Target, an MGMT family protein from Armatimonadota: MTTNYDGKGLASELYERVAEIPEGYATSYSALGRSLSRPVSGLLVGKWMHRCPSDHPWWRVLAADGSLVVGRKDPMAGHEQRERLEAEGFAFTADGCLIFGERFWEP

Starting nanobody, numbered sequentially rather than by an antibody scheme: QVQLQESGGGLVQTGGSLRLSCKASGRTFDIRGYAWSRQAPGKQREFVASIFRNRDSTYYSGSVKGRFTVSRDNAKETVYLQMNDLKPEDSAVYYCAARVDGDGYPFDEANYYWGRGTQVTVSS

Structure prediction before any mutation:
Amino acid sequence: MTTNYDGKGLASELYERVAEIPEGYATSYSALGRSLSRPVSGLLVGKWMHRCPSDHPWWRVLAADGSLVVGRKDPMAGHEQRERLEAEGFAFTADGCLIFGERFWEP
Amino acid sequence: QVQLQESGGGLVQTGGSLRLSCKASGRTFDIRGYAWSRQAPGKQREFVASIFRNRDSTYYSGSVKGRFTVSRDNAKETVYLQMNDLKPEDSAVYYCAARVDGDGYPFDEANYYWGRGTQVTVSS
Repeated sequence: MTTNYDGKGLASELYERVAEIPEGYATSYSALGRSLSRPVSGLLVGKWMHRCPSDHPWWRVLAADGSLVVGRKDPMAGHEQRERLEAEGFAFTADGCLIFGERFWEP
Repeated sequence: QVQLQESGGGLVQTGGSLRLSCKASGRTFDIRGYAWSRQAPGKQREFVASIFRNRDSTYYSGSVKGRFTVSRDNAKETVYLQMNDLKPEDSAVYYCAARVDGDGYPFDEANYYWGRGTQVTVSS
């Protein structure tokens, strides 16, 4: 893999990494960013997640503090993310933050 | 394209109730779900409640859970927000939103249609 990616190659690498997140696990934007061949910020990962394929487990990616930040601008996506994570056995705090516990996935 | 029209706002005393309605028209079959948001002067718009069009899953912000109920009537293409035990901090312009199907990604403002809002004012 070259070190001169223009961003589109790194975004594709990100989506492949997202596809690898196992059921029952979740990770953060920043952890994914650190895992790429050229590390990027969690903020940039969040931007690239706008184009994540819908058949990839996008709902397993959220803020490191457990907040479902996608719901700020896309309430139904936040609602769906909550539902899917609950179906995978995750619990949430009263403030709506996911409790990772031993289910944090290090890519 | 989808158009949304909110109604039911107004003035109410602390502890009172209001019921907001939002009528959808246009390409309403494309709607996946509805959300209510609100914005007070000088503050960012905040999520209030959401409901899917085709299943009974609802979700509420912590600040309104237990006091507000979102519901829908698909035959009328209408979504409702029943607001009970209102408090001064609930004062805001309330917006209805509809999310339509779009390409793949969970966030995309282009997949949303917003109403023009209805004012709710809760007096002490």

All structures and outcomes here are computed predictions, and none has been confirmed by experiment.

Q: With the starting nanobody as the reference, what does G33I/D101N do in trial 1?

A: The pair is predicted to improve binding and becomes the reference. In CDR1, Gly33 only grazes the target's Met76, whereas Ile33 rests against both Met76 and Glu80. Binder position 101, in CDR3, has no lasting contact before or after. Added nonpolar packing is a plausible benefit, but the two replacements are not tested separately.

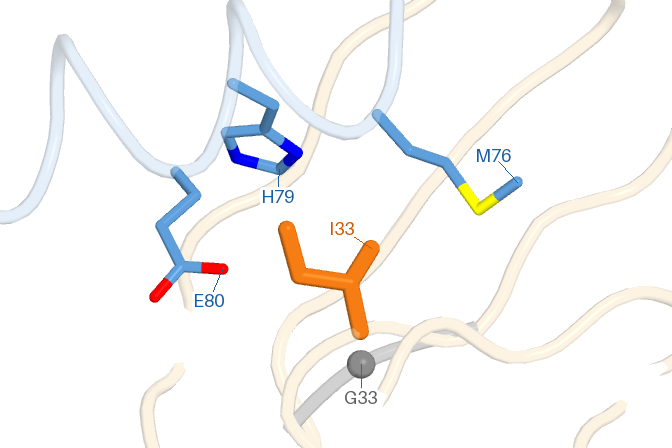
G33I near target Met76, His79 and Glu80, with the old binder laid onto the new pose (old side chain gray, new orange, target residues blue). In every panel, a dashed line is a polar contact in that particular model; the text counts only contacts that most of the models share.

Q: How does Y112F fare in trial 2?

A: Computed binding goes down sharply, so the reference stays. Tyr112 in CDR3 hydrogen-bonds to the target's Asp74 and lies against Asp74 and Met76. Phenylalanine lacks the hydroxyl and keeps only the Met76 contact. The polar link appears to matter, even though the binder's Arg99 now forms a salt bridge with Asp74.

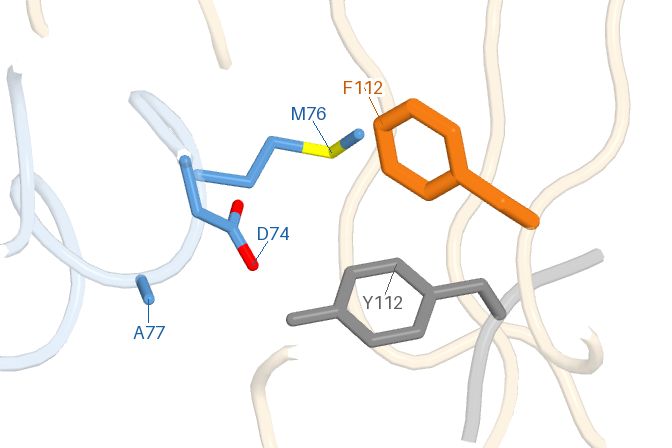
Y112F with target Asp74, Met76 and Ala77.

Q: What follows from A98Y in trial 3?

A: It is predicted to impair binding and is dropped. Ala98 in CDR3 just brushes the target's Met76, and tyrosine finds no steady partner. Elsewhere, binder residues Ile33, Arg99 and Gly102 lose their respective contacts with target Glu80, Met76 and Ser54, suggesting that the bulky ring disturbs the surrounding loops.

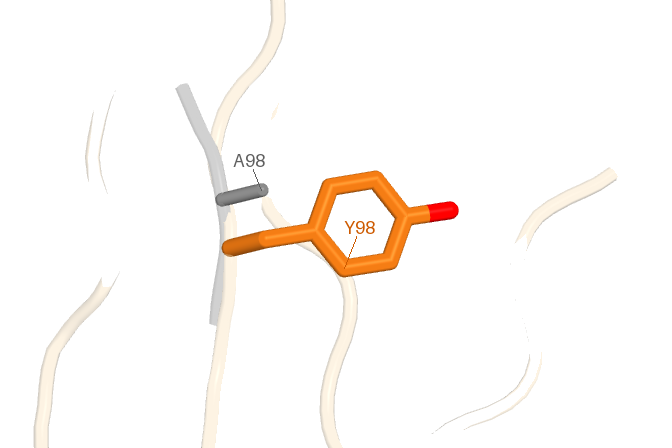
A98Y, with no target residue close enough to draw.

Q: Trial 4 introduces F107E. What is the effect?

A: The modelled interaction gets much weaker, and Phe107 is retained. This CDR3 ring nestles against the target's His50, Trp58, Val70 and Ala77. With glutamate, the nanobody has no reliably predicted placement, probably because a charged group is costly to bury among aromatic and aliphatic side chains.

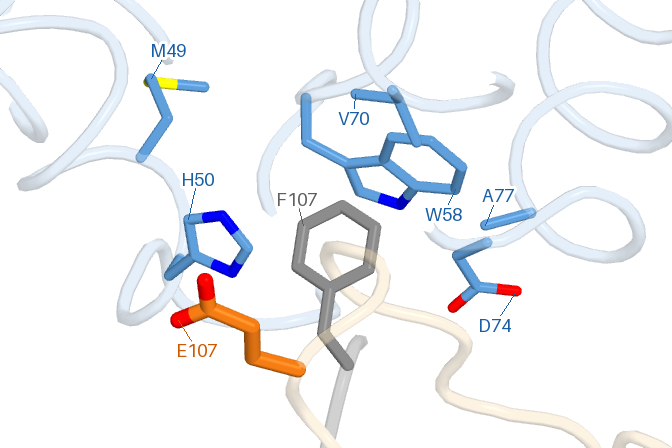
F107E laid onto the earlier pose, near target His50, Trp58, Val70 and Ala77.

Q: What happens with S57R/Y112D in trial 5?

A: The combination is computed to be strongly unfavorable and is discarded. In the reference, Ser57 of CDR2 hydrogen-bonds to target His79 and Glu83, while Tyr112 engages target Asp74 and Met76. The variant's position on the target is uncertain. Arginine may crowd the serine's site, and aspartate may repel Asp74, but their shares cannot be separated.

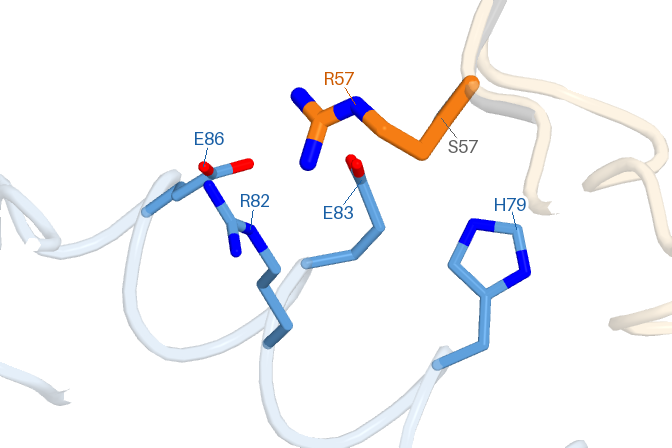
S57R laid onto the earlier pose, near target His79, Arg82, Glu83 and Glu86.

Q: How does R99I/Y105D compare with the reference in trial 6?

A: Predicted binding falls steeply, and neither replacement is kept. Within CDR3, Arg99 lies along target Met76 and Ala77 and forms a salt bridge with Glu80, while Tyr105 leans on target Arg51 and Cys52. No dependable arrangement emerges for the variant. Isoleucine cannot supply the charge, nor aspartate the broad ring, and either loss could matter.

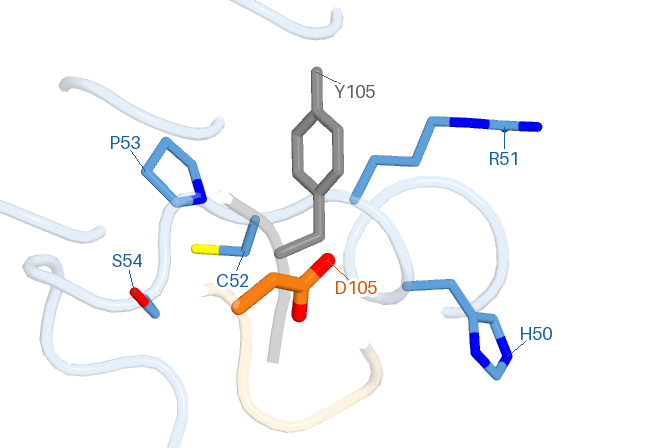
Y105D beside the target stretch from His50 to Ser54.

Q: What does R99E do in trial 7?

A: It is predicted to diminish binding greatly, so Arg99 stays. The bound geometry becomes uncertain. A negative side chain replaces the positive partner of the target's Glu80, with target Asp74 also nearby, so attraction probably turns into repulsion.

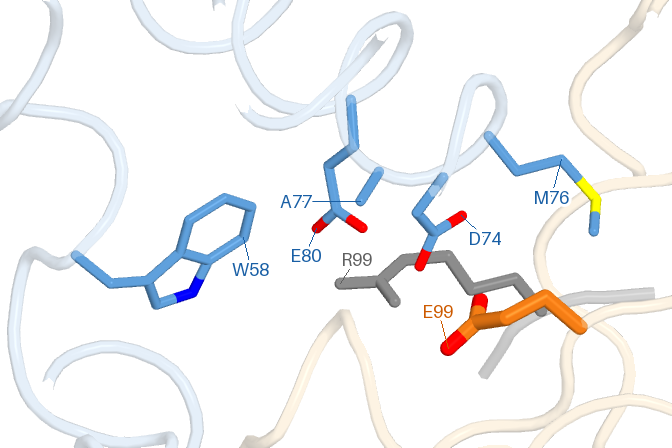
R99E with target Asp74, Met76, Ala77 and Glu80.

Q: Trial 8 makes R32K/N101D. What results?

A: Computed binding drops a long way, leaving the reference unchanged. Like Arg32, Lys32 in CDR1 forms a salt bridge with target Glu80 and sits near the like-charged target Arg84. Binder position 101 still has no steady partner, though Arg99 loses its packing against target Met76. These small differences do not readily explain so large an effect, and neither replacement can be singled out.

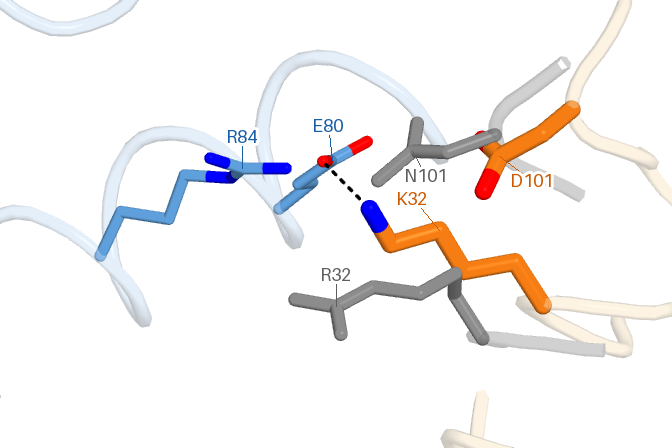
R32K/N101D with target Glu80 and Arg84.

Q: What is the outcome of G104D/Y105F in trial 9?

A: The pair is predicted to impair binding severely and is set aside. Gly104 in CDR3 uses its backbone to hydrogen-bond with target Ser54, and Tyr105 touches target Arg51 and Cys52. The variant cannot be placed with confidence. Aspartate may disfavor a backbone shape that glycine allows, although the missing tyrosine hydroxyl could also contribute.

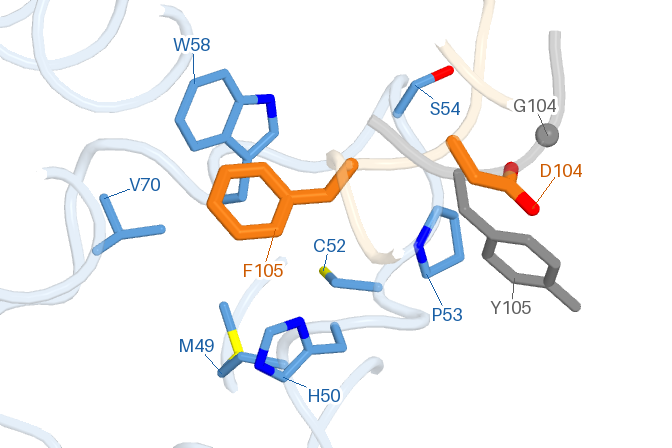
G104D/Y105F near target Cys52, Pro53, Ser54 and Trp58.

Q: How does the design respond to A35L in trial 10?

A: The modelled interaction becomes far weaker, so Ala35 remains. Its methyl group, in CDR1, sits against the target's Met76. Leucine is also nonpolar, yet it yields no well-defined complex, which suggests there is little spare room here.

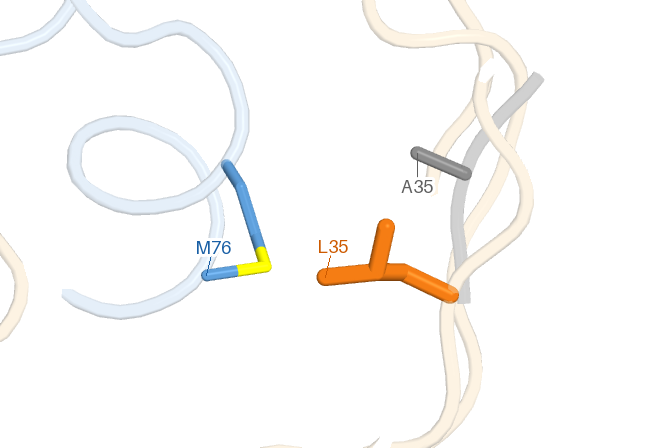
A35L beside target Met76.

Q: What does I33F bring in trial 11?

A: It is computed to be highly unfavorable and is not adopted. The binder's Ile33 fits against target Met76 and Glu80, whereas the phenylalanine variant has no convincing placement. A larger, rigid ring may not fit where a branched aliphatic chain does.

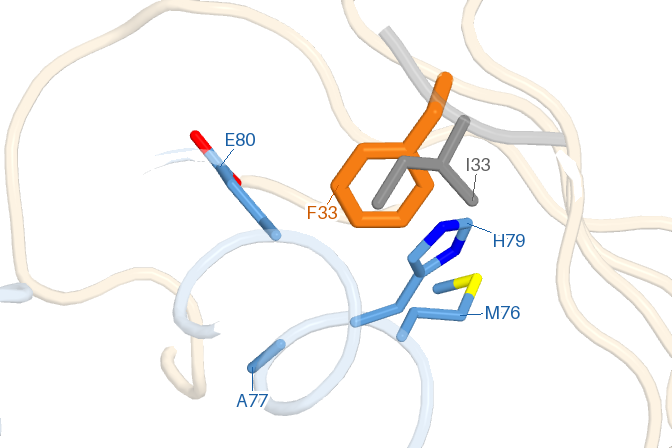
I33F with target Met76, Ala77, His79 and Glu80.

Q: Trial 12 tests A35F. What happens?

A: Computed binding goes far down, and the reference holds. The contact between binder Ala35 and target Met76 gives way to an uncertain complex, as it does with leucine. Two larger hydrophobic residues behaving alike point to a size limit.

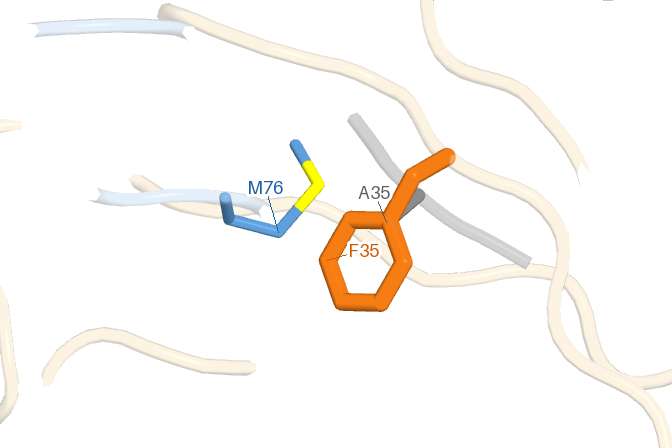
A35F beside target Met76.

Q: What is the effect of G102S in trial 13?

A: The replacement is predicted to boost binding and joins the reference. Both glycine and serine at this CDR3 position hydrogen-bond through the backbone to target Ser54, so the contacts do not explain the gain. Serine is less flexible and might help hold the loop in its bound shape.

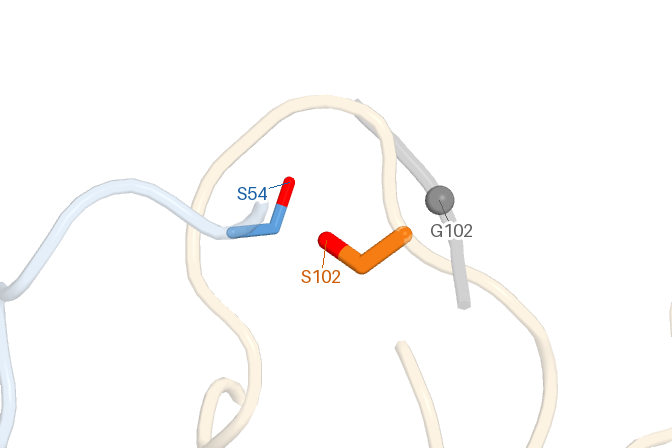
G102S beside target Ser54.

Q: How does Y105E fare in trial 14?

A: The modelled interaction weakens greatly, so tyrosine is kept. In the current reference, Tyr105 rests on target Arg51 and Pro53. Glutamate still touches Arg51 and adds a salt bridge to it, but loses Pro53. The ring's packing seems to be worth more than the new charge pair.

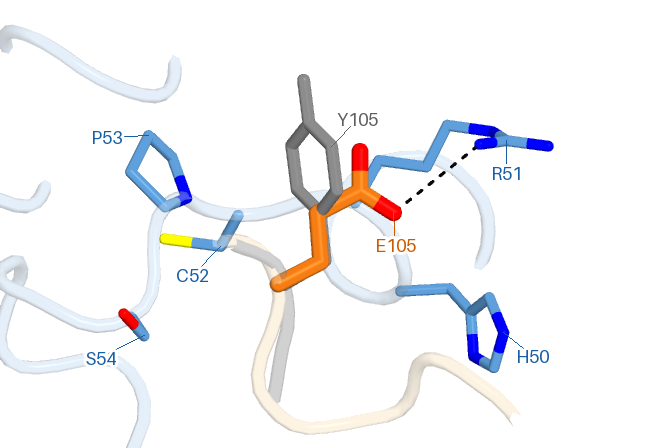
Y105E near target Arg51, Cys52 and Pro53.

Q: What comes of R32S in trial 15?

A: It is predicted to diminish binding and is left out. The binder's Arg32 lies against target Glu80 and forms a salt bridge with it, while the short serine makes no persistent contact. That pairing apparently outweighs any repulsion between Arg32 and the target's nearby Arg84.

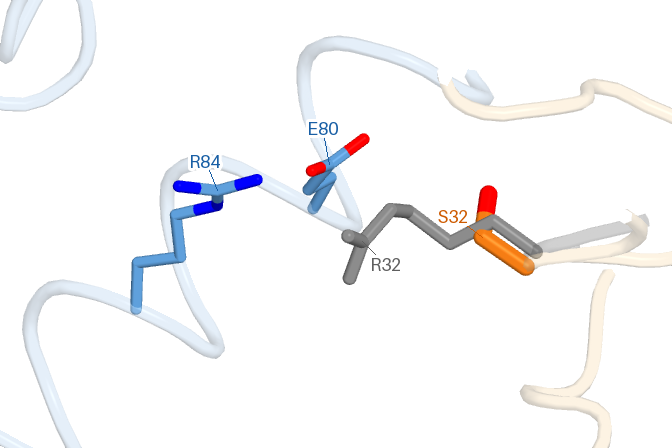
R32S with target Glu80 and Arg84.

Q: Trial 16 combines I33R/R99D. How does it compare?

A: The pair is computed to be very unfavorable, and the reference stands. Binder Arg33 forms a salt bridge with target Glu80 but lacks isoleucine's packing against Met76, and binder Asp99 keeps none of arginine's contacts. The nanobody shifts, parting its Arg32 from Glu80 and gaining other contacts, including a salt bridge from its Asp103 to target Arg51. These new pairings seem a poor substitute for the earlier fit.

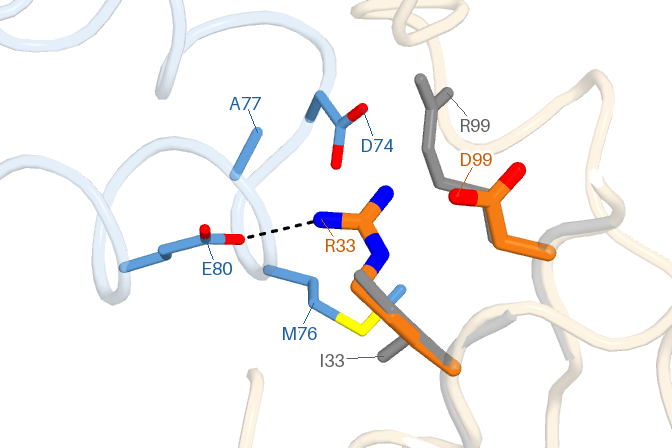
I33R/R99D near target Asp74, Met76, Ala77 and Glu80, with the old binder laid onto the new pose.

Q: What does Y105D do by itself in trial 17?

A: Computed binding falls sharply, and Tyr105 stays. With aspartate in place of the ring that meets target Arg51 and Pro53, no reliable complex is predicted. Both acidic replacements thus fare poorly despite the neighboring arginine. Y105D might also suffice to explain trial 6, leaving the effect of R99I unknown.

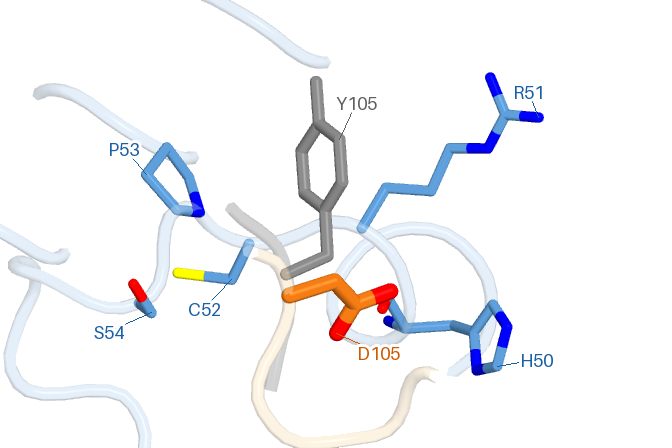
Y105D near target Arg51, Cys52 and Pro53.

Q: What happens with Y34T in trial 18?

A: The modelled interaction gets stronger, and this variant becomes the reference. Tyrosine and threonine at this CDR1 position both only skim target Met76. The new contacts arise in CDR3, where Tyr105 reaches target Cys52 and Asp108 forms a salt bridge with target Arg51. The benefit is probably indirect, perhaps because a smaller residue lets CDR3 settle differently.

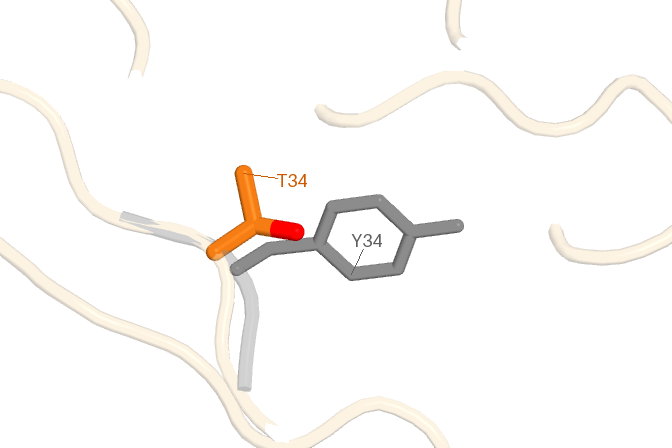
Y34T, with no target residue close enough to draw.

Q: How does F107D fare in trial 19?

A: It is predicted to impair binding heavily and is not carried forward. The binder gives up the ring that touches target His50, Trp58, Val70 and Ala77, and its placement becomes uncertain. As with glutamate, a carboxylate appears ill suited to this largely nonpolar site.

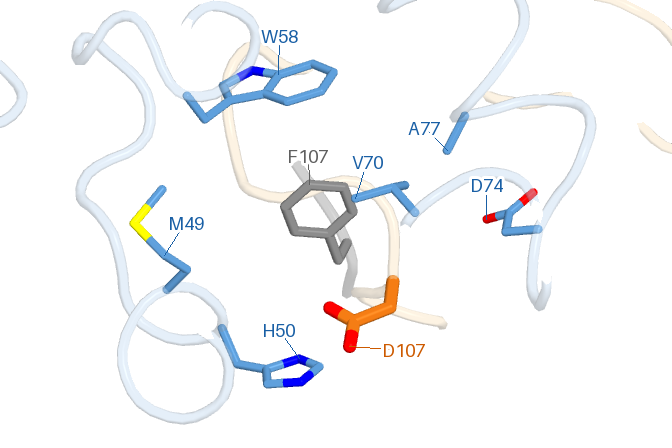
F107D near target His50, Trp58, Val70 and Ala77.

The best design carries G33I/Y34T/D101N/G102S and has a confidently modelled interface, with predicted binding far stronger than at the start. Its sequence is: QVQLQESGGGLVQTGGSLRLSCKASGRTFDIRITAWSRQAPGKQREFVASIFRNRDSTYYSGSVKGRFTVSRDNAKETVYLQMNDLKPEDSAVYYCAARVNSDGYPFDEANYYWGRGTQVTVSS

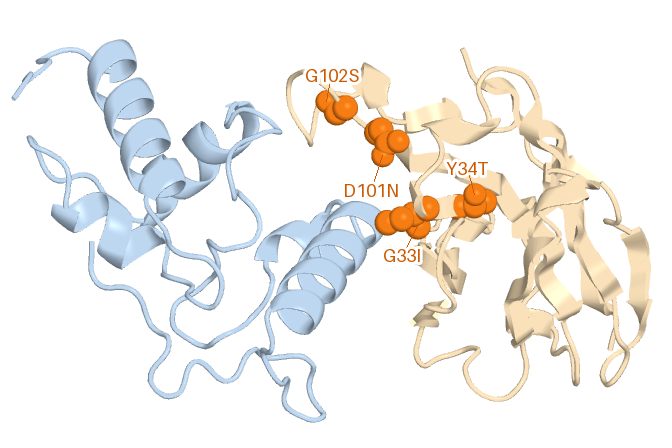
The final complex, with the target pale blue, the binder pale orange and side chains that differ from the start as orange spheres.

The predictions favor a binder that fits closely around the target's Met76 and offers positive charge to its Glu80. On the binder, that means a branched aliphatic residue at 33, a small alanine at 35 and arginines at 32 and 99. CDR3 supplies three favored rings: Tyr105 against target Arg51 to Pro53, Phe107 against target Trp58 and its neighbors, and Tyr112 with its hydroxyl for target Asp74. The backbones of binder Ser102 and Gly104 hold target Ser54. Binder Thr34 is favored despite little direct contact, while Asn101 is supported only by paired replacements.

The binder's Phe47, Ser50, Phe52, Arg55, Ser57 and Tyr59 cover target His79 and Glu83 with rings, hydrogen bonds and a salt bridge, although none is varied alone. The predictions disfavor a ring at binder position 33, extra bulk at 35 or 98, acidic residues at 99, 105 or 107, and new salt bridges that come at the cost of existing packing.